Improving a minibinder against a lipoate–protein ligase, variant by variant

The target is a lipoate–protein ligase from the TACK group, possibly a single domain of the full protein.

Target sequence: MGRCLIRREKEVDVIVEVDSGVIKRVLIGGDFFAFPEGRIDELQFRLIGAHVEEVRRIAESVLRNCEIVGVEKSDIIEALEKASSDN

Starting binder sequence: MLEKYRKELERFEKENAFKSEENFFSFLEFVADFADDLLSLPDISEDKFMKAYQLRSSARGKATLIEEGYSPSELAYYFNKLKKKIRPLLQ

The two are predicted to dock like this:
């Protein structure tokens, strides 16, 4: 199980479970908010079953027109990539 | 640990915490603290862990909105929604 925490003024915490390069579970949390509500839940759902090399592409697509309060989209993407490779 | 959180939830209900942004922010801090305590339990089940993790993130995210100057709408709706998530974890 890989985990990455990125801290600026607010934090991103990501926990990823990978099996043979495929994401089995993902939790994305922290003290940020995403508009529209539910976009982080969608990202978590879309990552289940994806290969770890697809993480950036999927996250960029899901978050494209999303507004994030507290952190940057790149913080979330970086945390996901780091957590995925620490498995 | 649970009894203090049961008492605090009763206090927030009695005070109608959803009626002011300040009281609602305090409620969010209570929710996040409760979830944090659950996540620190050494034998927490996977199901309870996932629920507490999501609860903490939901509360902290809403608190950040208020800190950043966003005026939250539908406070009563969110207050009741969070209560429904908290109550099973207080059992």
């Amino acid at each position: 199980m890989g985990r990455c925490l990125i801290r600026r003024e607010k934090e991103v915490d990501v926990i990823v479970e990978v099996d043979s390069g495929v994401i089995k579970r993902v939790l994305i949390g922290g003290d940020f908010f995403a508009f529209p509500e539910g976009r982080i839940d969608e990202l978590q759902f879309r990552l289940i079953g994806a290969h770890v090399e697809e993480v950036r592409r999927i996250a960029e697509s899901v978050l494209r027109n999303c507004e994030i309060v507290g952190v940057e989209k790149s913080d979330i993407i970086e945390a996901l990539e780091k957590a995925s490779s620490d498995n | 640990m649970l009894e203090k959180y049961r008492k605090e939830l009763e206090r927030f209900e009695k005070e109608n915490a959803f009626k002011s942004e300040e009281n609602f922010f305090s409620f969010l801090e209570f929710v996040a603290d409760f979830a944090d305590d659950l996540l620190s339990l050494p034998d927490i089940s996977e199901d309870k862990f996932m629920k507490a993790y999501q609860l903490r993130s939901s509360a902290r995210g809403k608190a950040t909105l208020i800190e950043e100057g966003y005026s939250p709408s539908e406070l009563a709706y969110y207050f009741n929604k969070l209560k429904k998530k908290i109550r099973p974890l207080l059992q």

No binding was measured for anything described here: the structures and the effects of the mutations are all computed predictions.

The first variant combined G61L and Y70F. The binder's G61, in helix 3, made only slight contact with the target's D31, F32 and F33. Its Y70, in the loop after that helix, packed against the target's F35 and V69 and hydrogen-bonded to the target's E67. The modelled interface deteriorated sharply, and the starting design remained the working design. The model no longer settled on a reliable placement for the binder, so there are no new contacts to read. One plausible reason is bulk: glycine has no side chain, and leucine would need space close to the target's surface. The pair was tested together, so the share owed to Y70F is unknown.

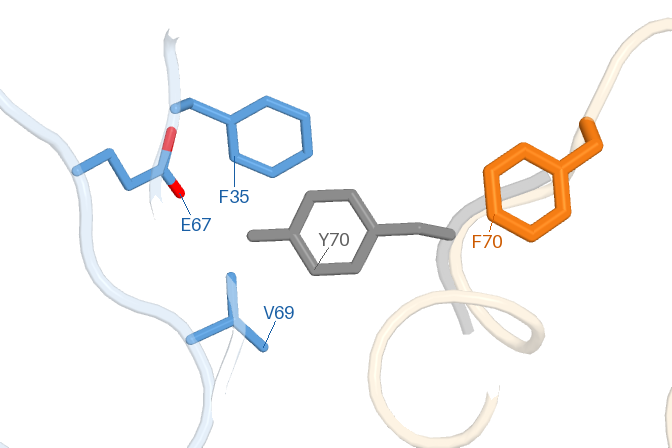
The binder's Y70F near the target's F35, E67 and V69, with the variant laid onto the earlier design's pose; the old side chain is gray, the new one orange and the target's residues blue. Dashes in these pictures mark polar contacts in a single prediction; only those that persist from model to model count as bonds in the text.

The next variant carried Y53H and Q54Y, neighbors in helix 3. Y53 packed on the target's D13, I15, L27 and G29, and also hydrogen-bonded to D13 and to the backbone of D13 and G29. Q54 only grazed the target's L27. This pair was predicted to be strongly deleterious, and the working design stayed unchanged. Again the binder had no dependable placement. Histidine is smaller and more polar than tyrosine, so it may have been a poorer partner for I15 and L27, though Q54Y could have contributed too.

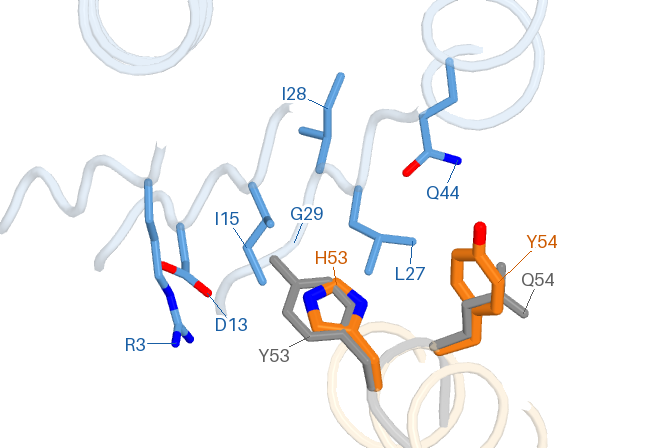
Y53H and Q54Y on the binder, laid onto the earlier design's pose, with the target's R3, D13, I15, L27, I28, G29 and Q44.

Position 53 was then changed differently, with Y53F alongside P72V. Y53 still had the packing and hydrogen bonds just described, while P72, in helix 4, had no steady contact with the target. The modelled interface improved, and both mutations were carried into the working design. F53 gave up the tyrosine's hydrogen bonds but kept its packing on D13, I15, L27 and G29, and added I28. Nearby, the binder's R56 formed a salt bridge with the target's D13. The likely lesson is that a nonpolar aromatic ring suits this largely greasy patch. V72 touched nothing on the target, so the contacts don't show whether it helped.

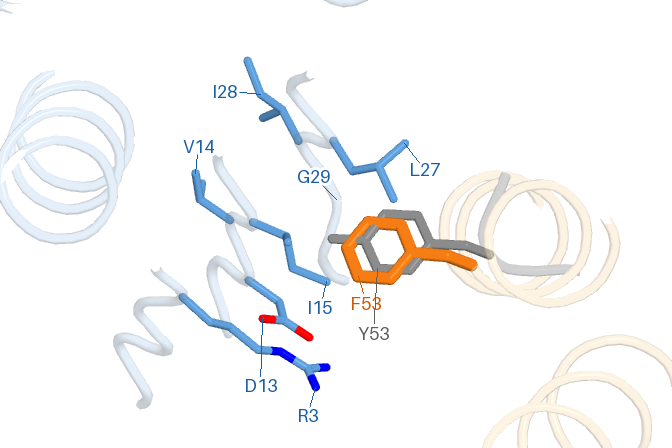
Y53F on the binder, with the target's R3, D13, V14, I15, L27, I28 and G29.

Three mutations in helix 3 followed: E46F, F49T and S57P. E46 packed on the target's R25 and formed a salt bridge with it. F49 packed on the target's I15 and L27, and the side chain of S57 hydrogen-bonded to the backbone of the target's G30. Together the changes were predicted to be severely deleterious, so none was kept. No trustworthy pose emerged. Each replacement removed something the position had supplied: a negative charge, a large nonpolar ring and a hydrogen-bonding hydroxyl. Any of these losses could plausibly have hurt, and the variant can't rank them.

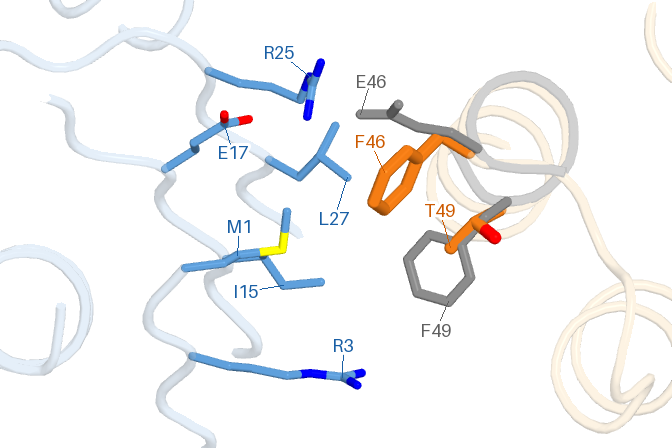
E46F and F49T on the binder, laid onto the earlier design's pose, with the target's M1, R3, I15, E17, R25 and L27.

G61 was revisited with G61W, paired with Y70W. The glycine still made only light contact, now with the target's G30, D31, F32 and F33, while Y70 kept its packing on F35 and V69 and its hydrogen bond to E67. The modelled interface deteriorated sharply, and the working design was left as it was. The binder's placement was once more unresolved. Tryptophan is larger still than leucine, so a shortage of room around position 61 would fit both attempts there, although position 70 changed each time as well.

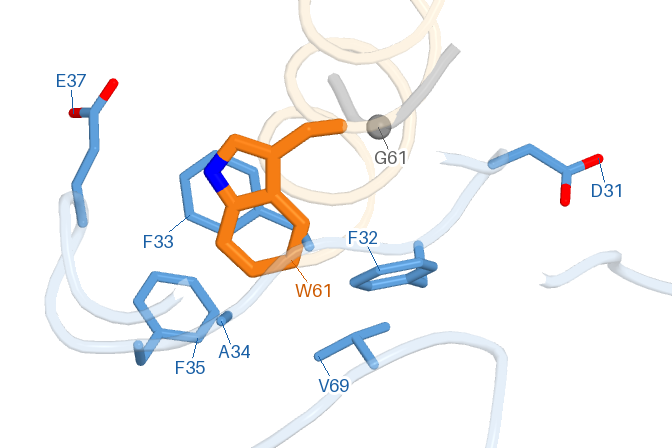
G61W on the binder, laid onto the earlier design's pose, with the target's D31, F32, F33, A34, F35, E37 and V69.

The following variant joined T64F to Y70R. T64, in helix 3, packed on the target's K10 and V69, and its side chain hydrogen-bonded to the backbone of D31. Y70 had the same contacts as before. This combination was predicted to be highly deleterious and was not adopted. With no confident placement, the new side chains' contacts are unknown. Phenylalanine can't replace threonine's side-chain hydrogen bond, which may be part of the explanation, but Y70R also removed an aromatic ring.

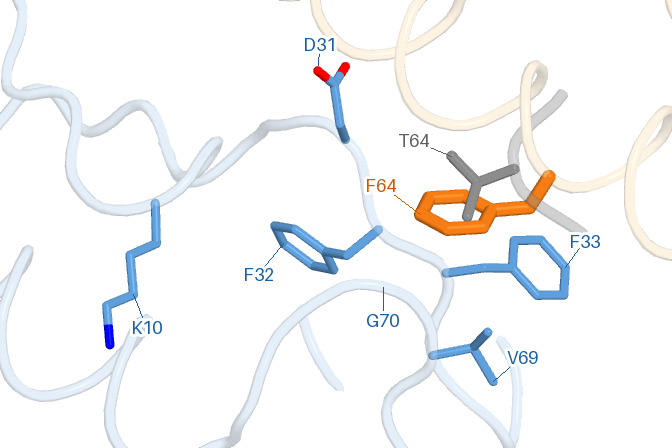
T64F on the binder, with the target's K10, D31, F32, F33, V69 and G70.

Y70W returned in different company, with Y78H. Y70 was unchanged in its contacts, and Y78, in helix 4, hydrogen-bonded to the target's E37. The variant was predicted to be neutral, so the working design did not change. W70 packed on F35, E67 and V69 but lacked the hydrogen bond to E67. H78 had no steady contact, and the binder's K81 lost its salt bridge with E37. Tryptophan's broad ring probably made up for the missing hydrogen bond. Since W70 was tolerated here, G61W becomes the likelier culprit in the earlier pairing.

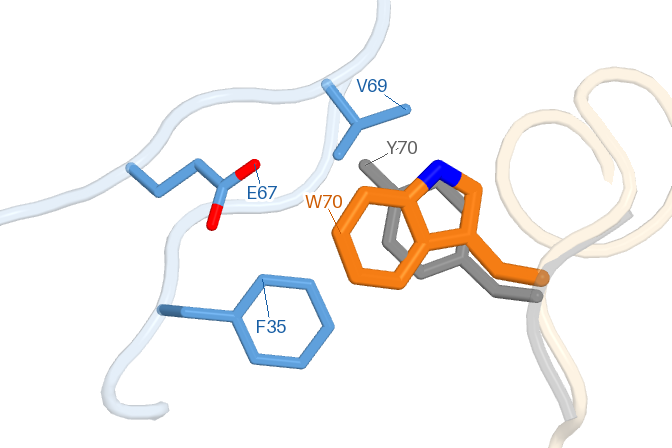
Y70W on the binder, with the target's F35, E67 and V69.

Leucine was then placed at two positions, with K62L in helix 3 and Y78L in helix 4. K62 packed on the target's F33, and Y78 hydrogen-bonded to the target's E37. The modelled interface improved, and both leucines joined the working design. L62 still packed on F33, and L78 now packed on F33 as well as E37. There were trades elsewhere: D13's salt bridge passed from the binder's R56 to its R60, which also packed on G30, while Y70 lost its hydrogen bond to E67 and its packing on V69. A reasonable inference is that nonpolar side chains suit the exposed ring of F33. The two leucines were not tested apart.

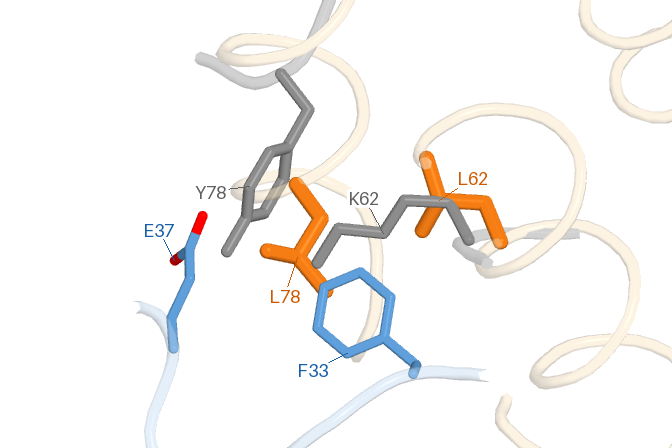
K62L and Y78L on the binder, with the target's F33 and E37.

L65H and E67Y came next, both in helix 3. L65 packed on the target's F33, F35 and V69, and E67 formed a salt bridge with the target's K10. The pair was predicted to be strongly deleterious, leaving the working design in place. The model offered no reliable pose. Histidine is more polar than leucine, and tyrosine lacks glutamate's charge, so each change plausibly weakened its own site. Which mattered more is unresolved.

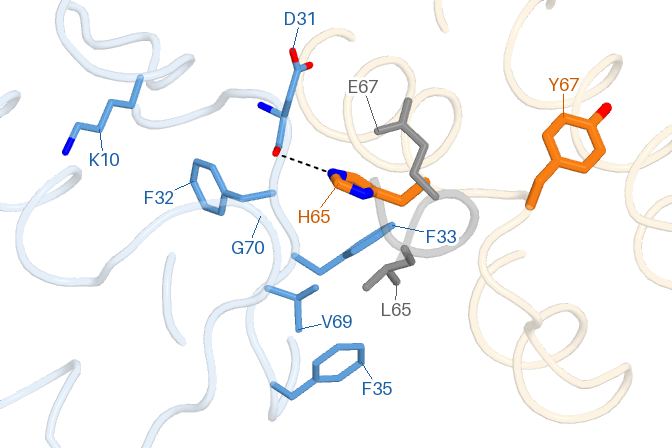
L65H and E67Y on the binder, with the target's K10, D31, F32, F33, F35, V69 and G70.

Another variant changed F49D, E68K and L78M. F49 packed on the target's I15 and L27. E68, in helix 3, packed on the target's V69 and formed a salt bridge with R7, and L78 packed on F33 and E37. The modelled interface deteriorated sharply, and all three changes were set aside. No placement could be trusted. The likeliest problems are electrostatic: F49D put a charge against nonpolar residues, and E68K set a positive charge near the positive R7. L78M can't be judged from this combination.

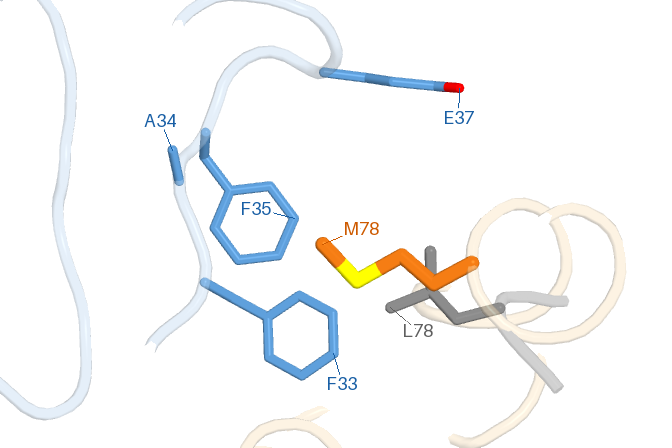
L78M on the binder, with the target's F33, A34, F35 and E37.

M50K, L62E and L65I were then combined in helix 3. M50 packed on the target's L27, L62 on F33, and L65 on F33, F35 and V69. This variant was predicted to be deleterious, though less severely than those that lost their pose, and the working design stood. K50 still packed on L27, and I65 kept all of L65's contacts, but E62 had only marginal contact with F33. L78 also lost its packing on F33. D13's salt bridge returned to R56 from R60, R60 left G30, and Y70 regained its contact with E67. The contacts point to L62E, since a charged side chain is a poor match for F33, but that remains an inference.

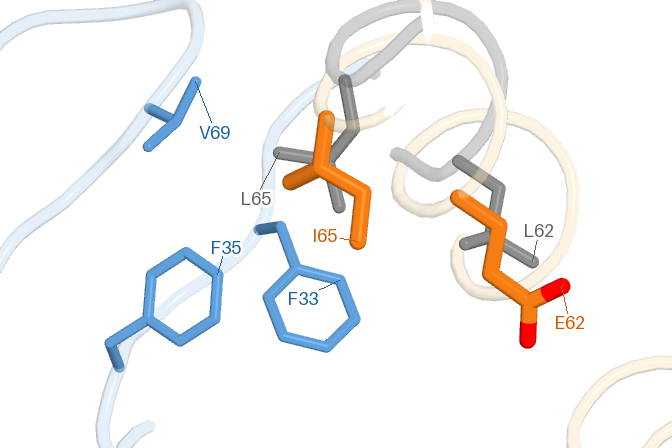
L62E and L65I on the binder, with the target's F33, F35 and V69.

The next variant paired S40Q, in helix 2, with Q54K, in helix 3. S40 had no steady contact with the target, and Q54 only brushed D41 and Q44. The prediction was neutral, and neither mutation was carried forward. Q40 still touched nothing, while K54 formed a salt bridge with the target's D41. Opposite charges explain the new contact, but perhaps at the edge of the interface it added little.

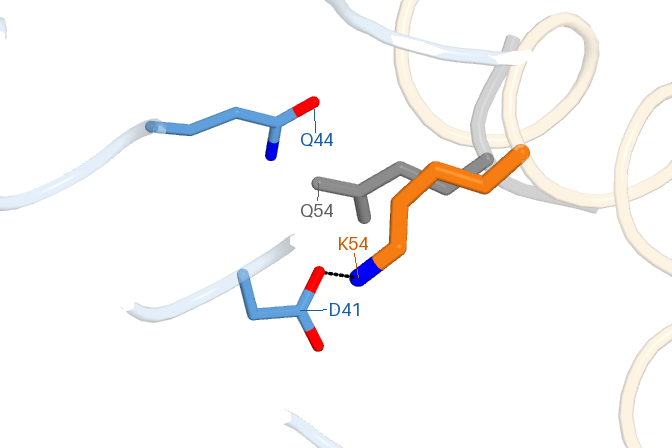
Q54K on the binder, with the target's D41 and Q44.

S58F and A63M in helix 3 were tested with S73K in helix 4. None of the three original residues had steady contact with the target. The modelled interface improved, and all three mutations entered the working design. F58 packed on the target's F33 and M63 on the target's R8, while K73 remained out of contact and R60 lost its packing on G30. The gain probably came from larger side chains reaching surface that the small ones had left uncovered. The three were not separated, and the contacts offer no role for K73.

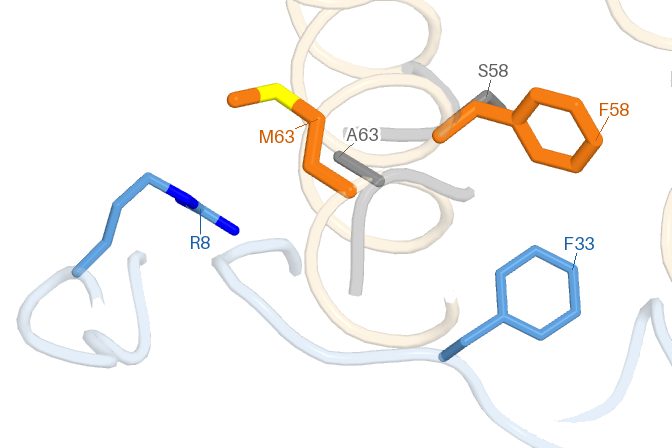
S58F and A63M on the binder, with the target's R8 and F33.

L65F was paired with K81H. L65 packed on the target's F33, F35 and V69, while K81, in helix 4, packed on the target's E37 and formed a salt bridge with it. The combination was predicted to be severely deleterious, and the working design held. Its pose was unreliable. Phenylalanine is nonpolar like leucine but bulkier, so a tight fit at position 65 may be the issue. K81H could also have contributed.

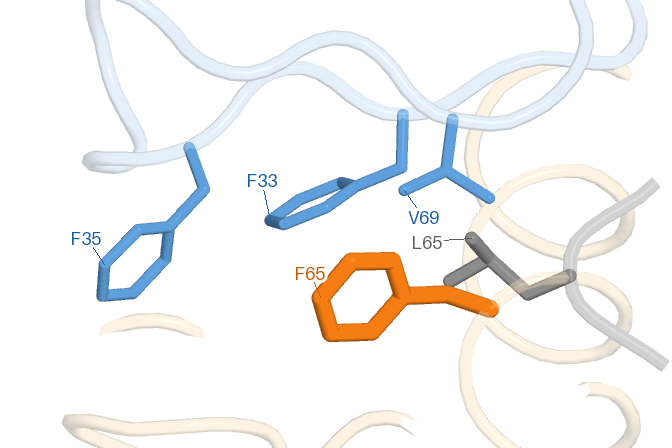
L65F on the binder, with the target's F33, F35 and V69.

Q54K was tried again, now with F18Y. F18, in a loop, had no steady contact with the target, and Q54 still only skimmed D41 and Q44. The variant was predicted to be neutral, with no change to the working design. Y18 made no contact. K54 formed a salt bridge with D41 and hydrogen bonds to Q44 and to the backbone of I28. As before, these polar contacts brought no predicted gain, possibly because they only offset the cost of holding a flexible, charged side chain in place.

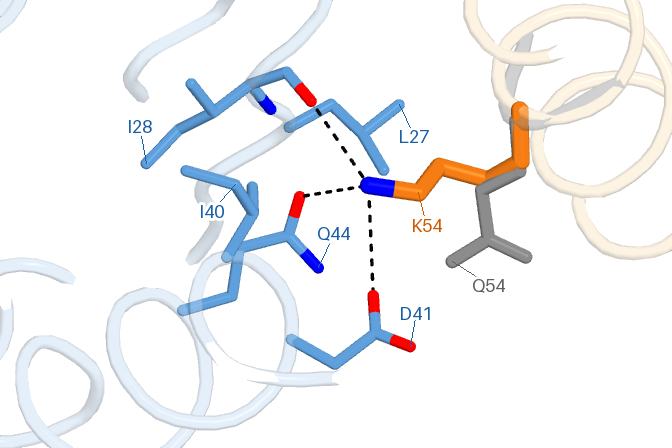
Q54K on the binder, with the target's L27, I28, I40, D41 and Q44.

A further variant made three changes in helix 3: F58Y, R60F and E67M. F58 packed on the target's F33. R60 packed on D31, and its own backbone hydrogen-bonded to R8. E67 packed on R8 and formed salt bridges with R8 and K10. The modelled interface deteriorated, so the working design was retained. Y58 kept F33 and gained packing and a hydrogen bond with E37, but F60 packed only on G30 and M67 had no steady contact. S57 also lost its hydrogen bond to the backbone of G30. Losing E67's negative charge beside two positive residues is a likely cause, though R60F may share the blame.

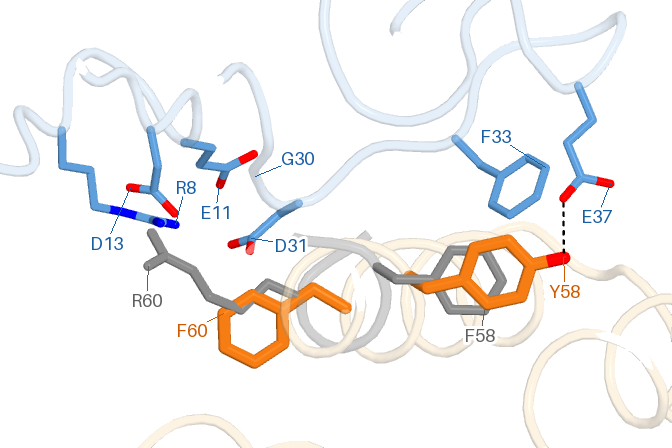
F58Y and R60F on the binder, with the target's R8, E11, D13, G30, D31, F33 and E37.

The best design overall is therefore the working design that carries Y53F, P72V, K62L, Y78L, S58F, A63M and S73K. Its modelled interface is far better than that of the starting design.

Final binder sequence: MLEKYRKELERFEKENAFKSEENFFSFLEFVADFADDLLSLPDISEDKFMKAFQLRSFARGLMTLIEEGYSVKELAYLFNKLKKKIRPLLQ

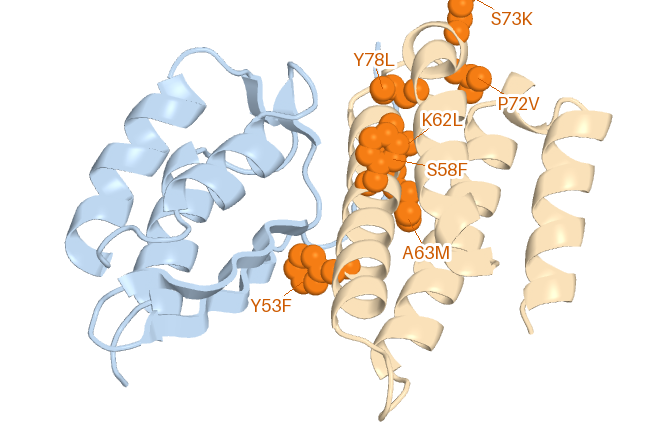
The whole final complex, with the target in pale blue, the binder in pale orange and the side chains that differ from the start shown as orange spheres.

The predictions favor a binder whose helix 3 carries most of the interface, supported by helix 4. Along the target's I15 and L27, they favor nonpolar side chains: phenylalanine at binder positions 49 and 53, and methionine at 50. Around the target's F33 and F35, they favor leucine at 62, 65 and 78 and phenylalanine at 58. Position 65 looks particular about shape as well as polarity, but every change there came with others.

Charge matters around this greasy center. The predictions favor keeping glutamate at 46, 67 and 68, facing the target's R25, R8 with K10, and R7 respectively. Positive side chains suit the acidic spots, with R56 beside D13 and K81 beside E37. S57 and T64 are worth keeping for their side-chain hydrogen bonds to the target's backbone. An aromatic residue at 70 appears sufficient, since tryptophan was tolerated there, while lysine at 54 gains contacts without a predicted benefit.

The changes to avoid are bulk at G61, polar or charged replacements at 49, 53, 62 and 65, and loss or reversal of the negative charges at 67 and 68. Most of these warnings come from mutations tested in combination, so they are better treated as strong suspicions than as isolated effects.